# Shaping a minibinder against the ribonuclease P protein

The target was the ribonuclease P protein component from Christiangramia: MDQSLGKNQKLKSKKLIDKLFIEGQSVKAFPLKLVYTEIDQAQISDNKVAFSVPKKLFKNAADRNRIKRLMREIFRKNKYLLTKDLSAPHAFMLIYISREEASYQKLETCFTALSGKFRKKLEGHEEKSS

The starting design was a minibinder of 89 residues: EEEEKFKISDDQMDLFFWFFEEYGGDSEEYEEFRRLYIEAEETGDEDSPDYKKFLRMIRKVIRKFKKAFMEELDEDDDEDEKLKKKKKK

The site combined a nonpolar patch, including target I17, F21, V35 and M93, with a border rich in lysine and arginine. Binder helices 1 and 3 covered the patch, and acidic residues late in helix 3 met the positive border. All structures and outcomes were computed rather than measured, so every verdict on binding is a prediction from a modelled interface.

Each candidate introduced mutations into the best binder so far, called the reference, and was compared with it.

## The two helices across the nonpolar patch

Candidate 1 combined L15N and E72L. Binder L15 had rested against target K33 and V35, while E72 had made a hydrogen bond to target S52 and a salt bridge to K68. Predicted binding was reduced. The model could not place this binder reliably, so its contacts were unknown. Either lost nonpolar packing or lost polar pairing could have been responsible.

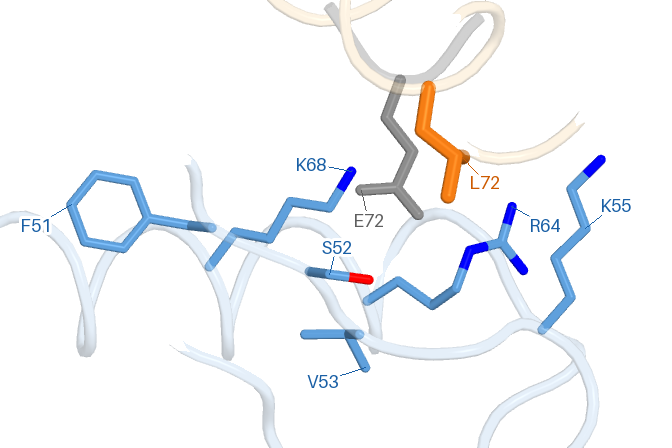
E72L is shown near target S52 and K68, with the old side chain gray, the new one orange and target residues blue. Throughout, dashed lines are the polar contacts of just the one model drawn; the description keeps to bonds found in a majority of the models.

Candidate 2 carried F69W and L73Y in helix 3. F69 had packed against target I17, A50 and M93, whereas L73 had only grazed target L11 and K12. The pair came out behind in the prediction. No dependable pose emerged, and one or both larger side chains may have been hard to accommodate.

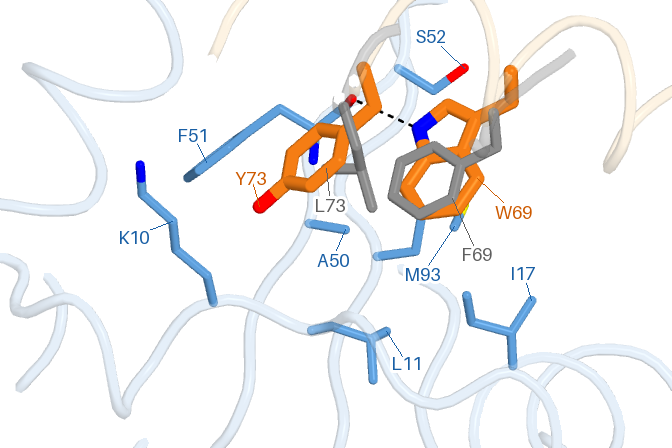
F69W and L73Y appear with target L11, I17, A50 and M93.

In candidate 3, F65E and F69I replaced neighboring rings on helix 3. F65 had touched target F21 and M93, beside the surface covered by binder F69. The candidate scored below the reference, and its placement was uncertain. Burying a carboxylate at position 65 would probably be costly, although the loss of the ring at 69 could also have mattered.

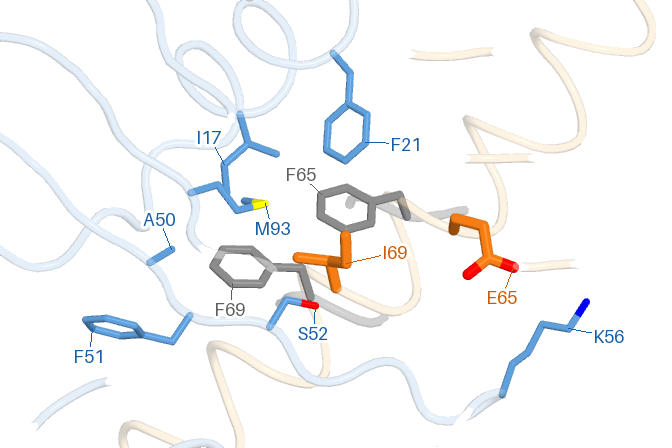
F65E and F69I are drawn beside target I17, F21, A50 and M93.

Candidate 4 paired I62F with F65Y, at two helix 3 positions that had both leaned on target F21. It was a poorer predicted binder. Without a trustworthy pose, crowding by the new ring and an awkwardly placed hydroxyl both remained possible explanations.

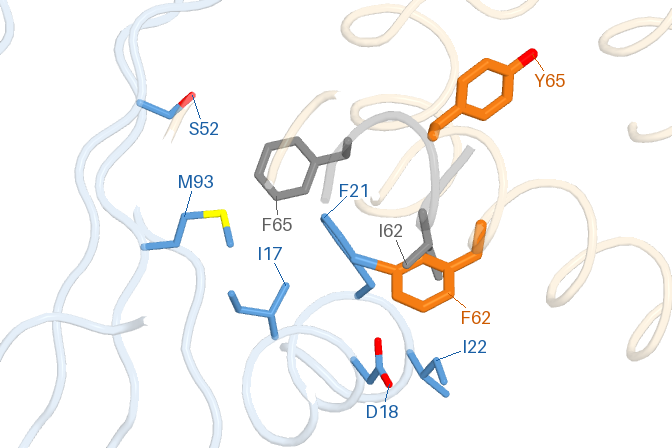
I62F and F65Y are shown with target D18, F21, I22 and M93.

Candidate 5 introduced D11N and L73F. D11, in helix 1, had formed a salt bridge with target K121, and L73 had lain at the fringe of target L11 and K12. Together the mutations were predicted to be harmful, and the binding geometry was unresolved. Asparagine cannot keep a salt bridge, but that loss could not be separated from the added bulk at 73.

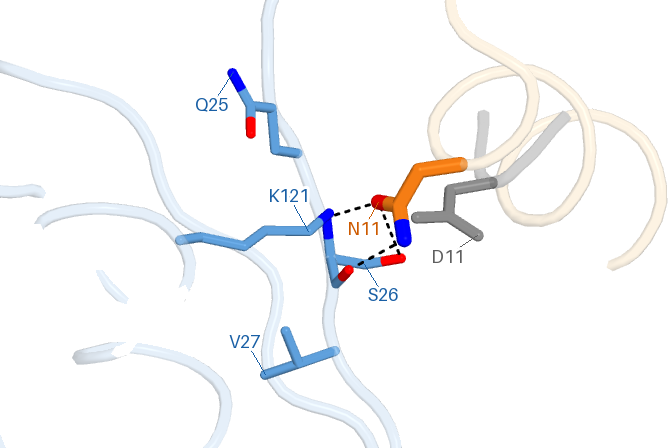
D11N appears near target Q25, S26 and K121.

Candidate 6 made the single mutation F65L, removing the ring that had met target F21 and M93. Predicted binding was essentially unchanged, and the starting design remained the reference. Leucine still reached target F21 but no longer M93. Meanwhile, binder F19 picked up target V35 and M93, and binder Y23 reached target P54. A smaller nonpolar residue apparently sufficed, perhaps because its neighbors compensated.

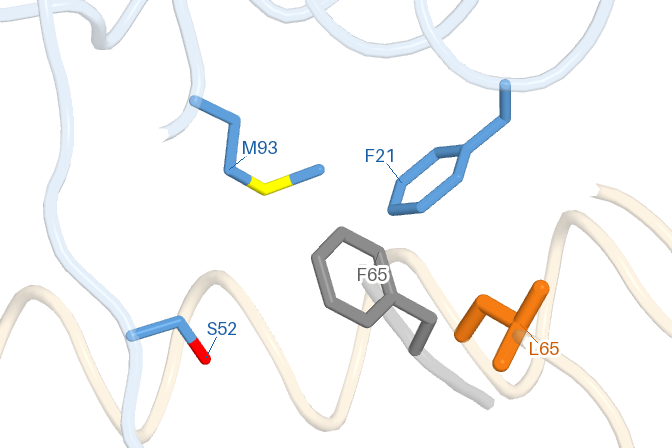
F65L is drawn with target F21, S52 and M93.

Candidate 7 joined L15F to K66M. L15 had contacted target K33 and V35, while K66, in helix 3, had lain along target I17 and D18 and formed a salt bridge with the latter. This candidate fell behind in the prediction and had no well-defined pose. Methionine lacks the charge to pair with aspartate, and phenylalanine may have fitted poorly at 15, so either could have contributed.

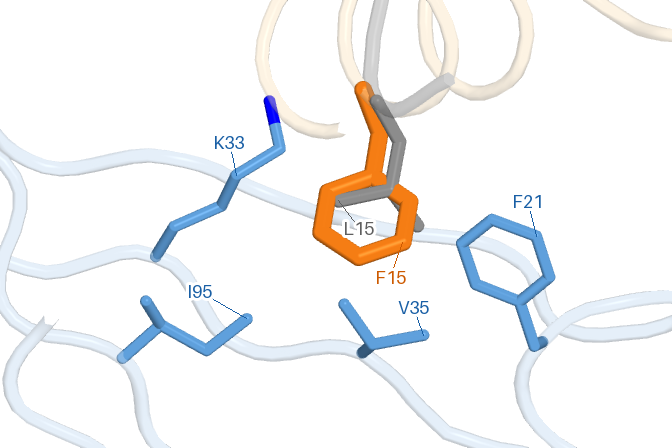
L15F is shown among target F21, K33, V35 and I95.

Candidate 8 carried F65H alone, again at the position that had touched target F21 and M93. Predicted binding was reduced, and the model settled on no reliable arrangement. Histidine keeps a ring but is more polar than phenylalanine. Since leucine had been tolerated, nonpolar character seemed to matter more here than aromaticity.

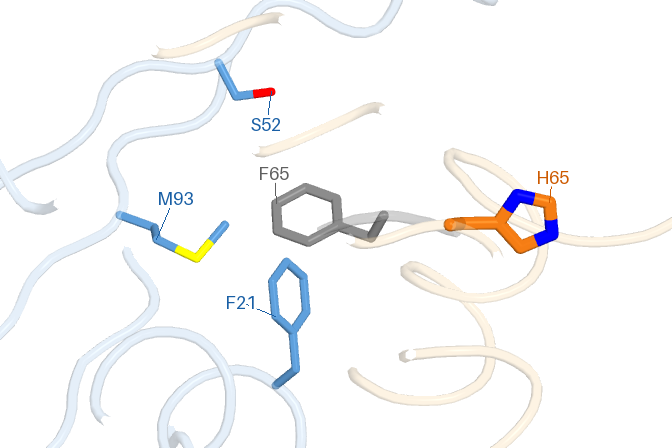
F65H appears beside target F21, S52 and M93.

Candidate 9 combined F69D and L73T. F69 had covered target I17, A50 and M93, while L73 had made only glancing contact with target L11 and K12. It scored far below the reference, with no credible pose to inspect. A plausible cause was the exchange of a large hydrophobic ring for a charge against nonpolar surface, though the threonine's share was unknown.

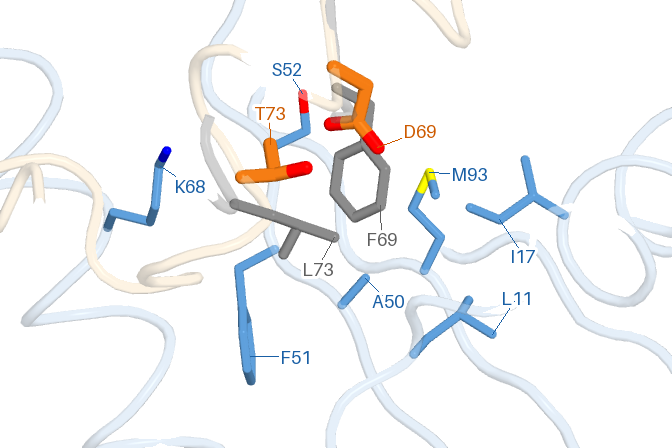
F69D and L73T are laid onto the earlier design's pose, near target L11, I17, A50 and M93.

## Helix 1 and the target loop around P54

Candidate 10 introduced E22A near the end of helix 1, where the glutamate had rested on target L57. Predicted binding was improved, and this candidate became the reference. A22 packed against target P54, and the backbone of binder F20 gained a hydrogen bond to target K56. Binder F19 and Y23 reached target V35 and F21, respectively, although binder F65 lost touch with target M93. The small side chain probably let the helix settle closer to the loop.

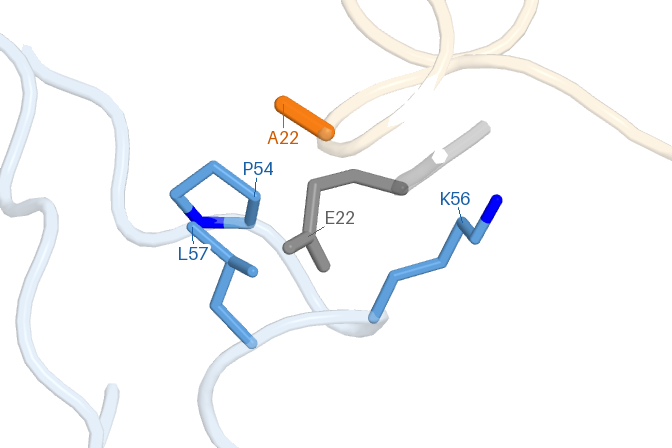
E22A is shown with target P54, K56 and L57.

## Helix 3 and the target helix bearing D18 and F21

Candidate 11 added K66R and L73Q to the design carrying E22A. K66 had packed against target I17 and paired with D18, while L73 had only brushed target L11, I17, A50 and F51. The candidate came out ahead in the prediction, and both mutations were kept.

R66 preserved the lysine's contacts and also lay against target K14, despite their like charges. Q73 formed a hydrogen bond to the backbone of target F51. Elsewhere, binder I62 reached target D18, binder E72 reached target V53, and binder E75 paired with target R64, while the salt bridge from binder D80 to target K10 disappeared. Broader packing by arginine, the glutamine's hydrogen bond, or both could explain the gain.

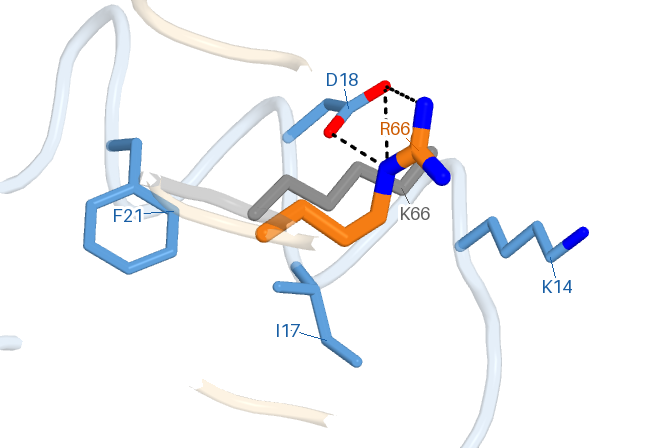
K66R is drawn beside target K14, I17, D18 and F21.

Candidate 12 carried A22V and I62L. A22 had touched target P54, and I62 had sat against target D18, F21 and I22. The combination was predicted to be harmful. Both new residues kept those partners, but binder F16 left target I22, and the backbone bond from binder F20 to target K56 was lost. Valine may have held helix 1 away from the loop, or leucine's different branching may have shifted the fit.

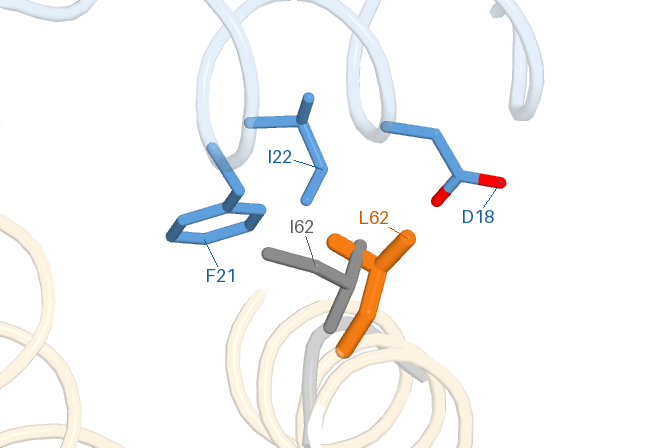
I62L appears with target D18, F21 and I22.

Candidate 13 made F65Y on its own, adding a hydroxyl to the ring that had contacted target F21. It was a poorer predicted binder. Y65 still met target F21, and binder D77 gained a salt bridge to target K12. However, binder F16 lost target I22, and the backbones of binder F20 and E21 no longer bonded to target K56. Accommodating a polar group at 65 may have disturbed helix 1.

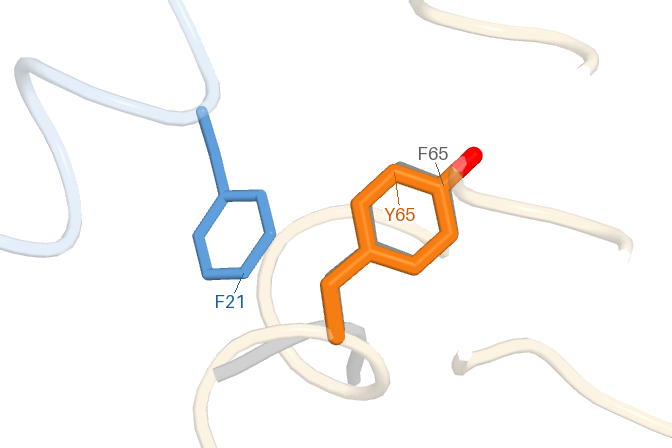
F65Y is shown next to target F21.

## The polar border and the adjoining patch

Candidate 14 combined L15R and E75K. In the reference, L15 had lain against target S26, and E75, in helix 3, had formed salt bridges with target K55 and R64. Predicted binding was reduced. R15 made a hydrogen bond to the backbone of target G24, but K75 faced the like charge of target K55 with no salt bridges. Binder E72 also lost target V53, and the charge of binder R66 moved away from target K14. Charge reversal beside a positive surface was a likely cost, though it was not tested alone.

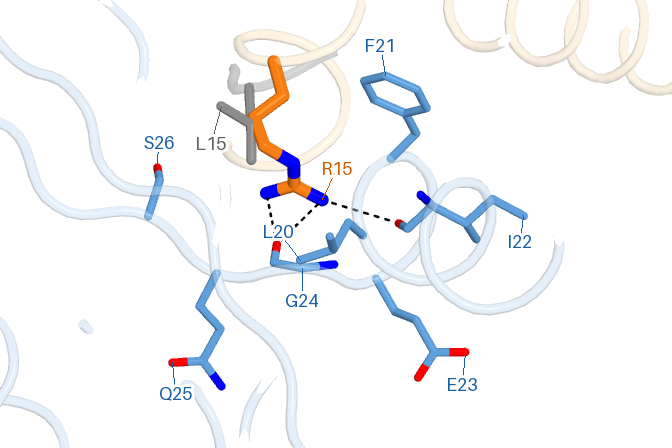
L15R is drawn near target G24, Q25 and S26.

Candidate 15 paired F65H with D77E. F65 had packed against target F21, whereas D77, farther along helix 3, had held no lasting target contact. The candidate came out far behind in the prediction and could not be positioned with confidence. Histidine's earlier result made it a suspect, but no contacts were available to explain the larger drop.

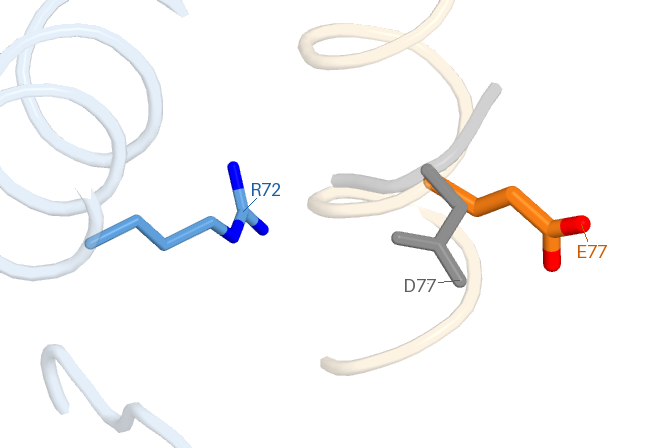
D77E is laid onto the earlier design's pose, with target R72.

Candidate 16 introduced F65T, putting a short polar residue where the ring had met target F21. It scored below the reference. T65 retained that contact, binder R66 also reached target F21, and binder D77 paired with target K12. In helix 1, however, L15 lost target S26, Y23 lost target F21, and F20 lost its backbone bond to target K56. Threonine probably offered too little nonpolar surface to support the same arrangement.

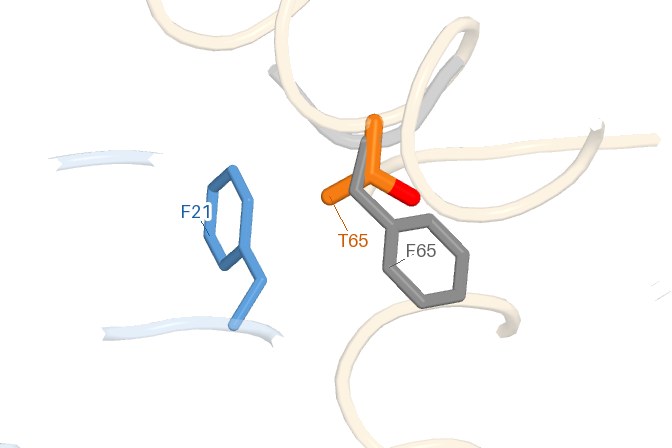
F65T appears beside target F21.

Candidate 17 carried W18T and I62V. W18, in helix 1, had spread over target K33, I95 and I97, and I62 had touched target D18, F21 and I22. The pair was predicted to be helpful, making this the new reference. T18 packed against target K33 and hydrogen-bonded to it, giving up I95 and I97. V62 kept the isoleucine's partners, while binder F16 lost target I22. The new hydrogen bond or an easier fit of smaller side chains may have outweighed the lost packing, but neither mutation could be credited alone.

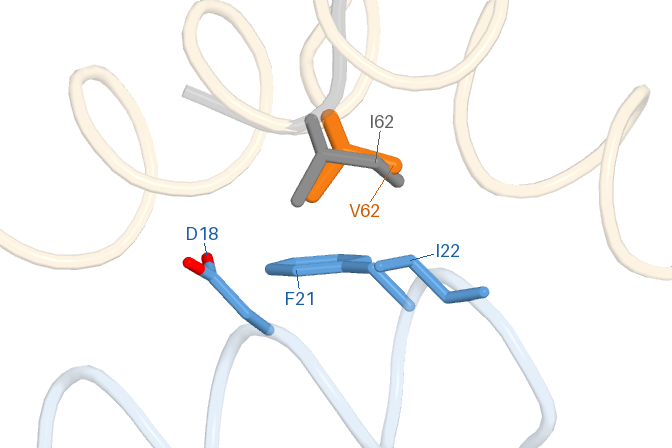
I62V is shown with target D18, F21 and I22.

## The whole interface

The best design overall was candidate 17, which carried W18T, E22A, I62V, K66R and L73Q. It was a far better predicted binder than the starting design, and its interface was modelled with confidence.

Its sequence was: EEEEKFKISDDQMDLFFTFFEAYGGDSEEYEEFRRLYIEAEETGDEDSPDYKKFLRMIRKVVRKFRKAFMEEQDEDDDEDEKLKKKKKK

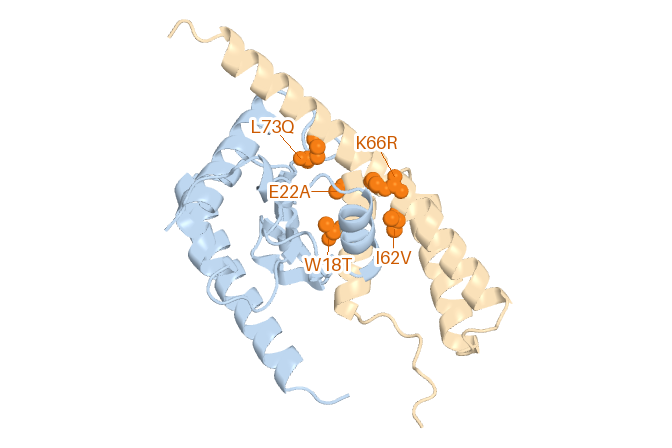
The final complex is shown with the target pale blue, the binder pale orange and the side chains that differ from the start as orange spheres.

The predictions favored a nonpolar center, with binder F19, V62, F65 and F69 gathered around target F21 and binder L15 on target V35. Position 65 accepted phenylalanine or leucine, whereas histidine, tyrosine and threonine each reduced predicted binding. Every candidate that replaced F69 or L15 fell behind, although each also carried another mutation.

Near target P54 and K56, the predictions favored a small residue, alanine, at binder position 22, with the nearby backbone free to hydrogen-bond to the loop. Around the center they favored matched polar groups: binder T18 with target K33, R66 with target D18, and Q73 with the backbone of target F51. These, like V62, were supported only by paired mutations. Acidic binder residues 72, 75, 76 and 77 completed the interface against target K68, K55 and K10. On this computed evidence, the changes to avoid were polar groups in the nonpolar center and, less certainly, extra bulk at 22 or 62 and the loss of acidic side chains facing the positive border.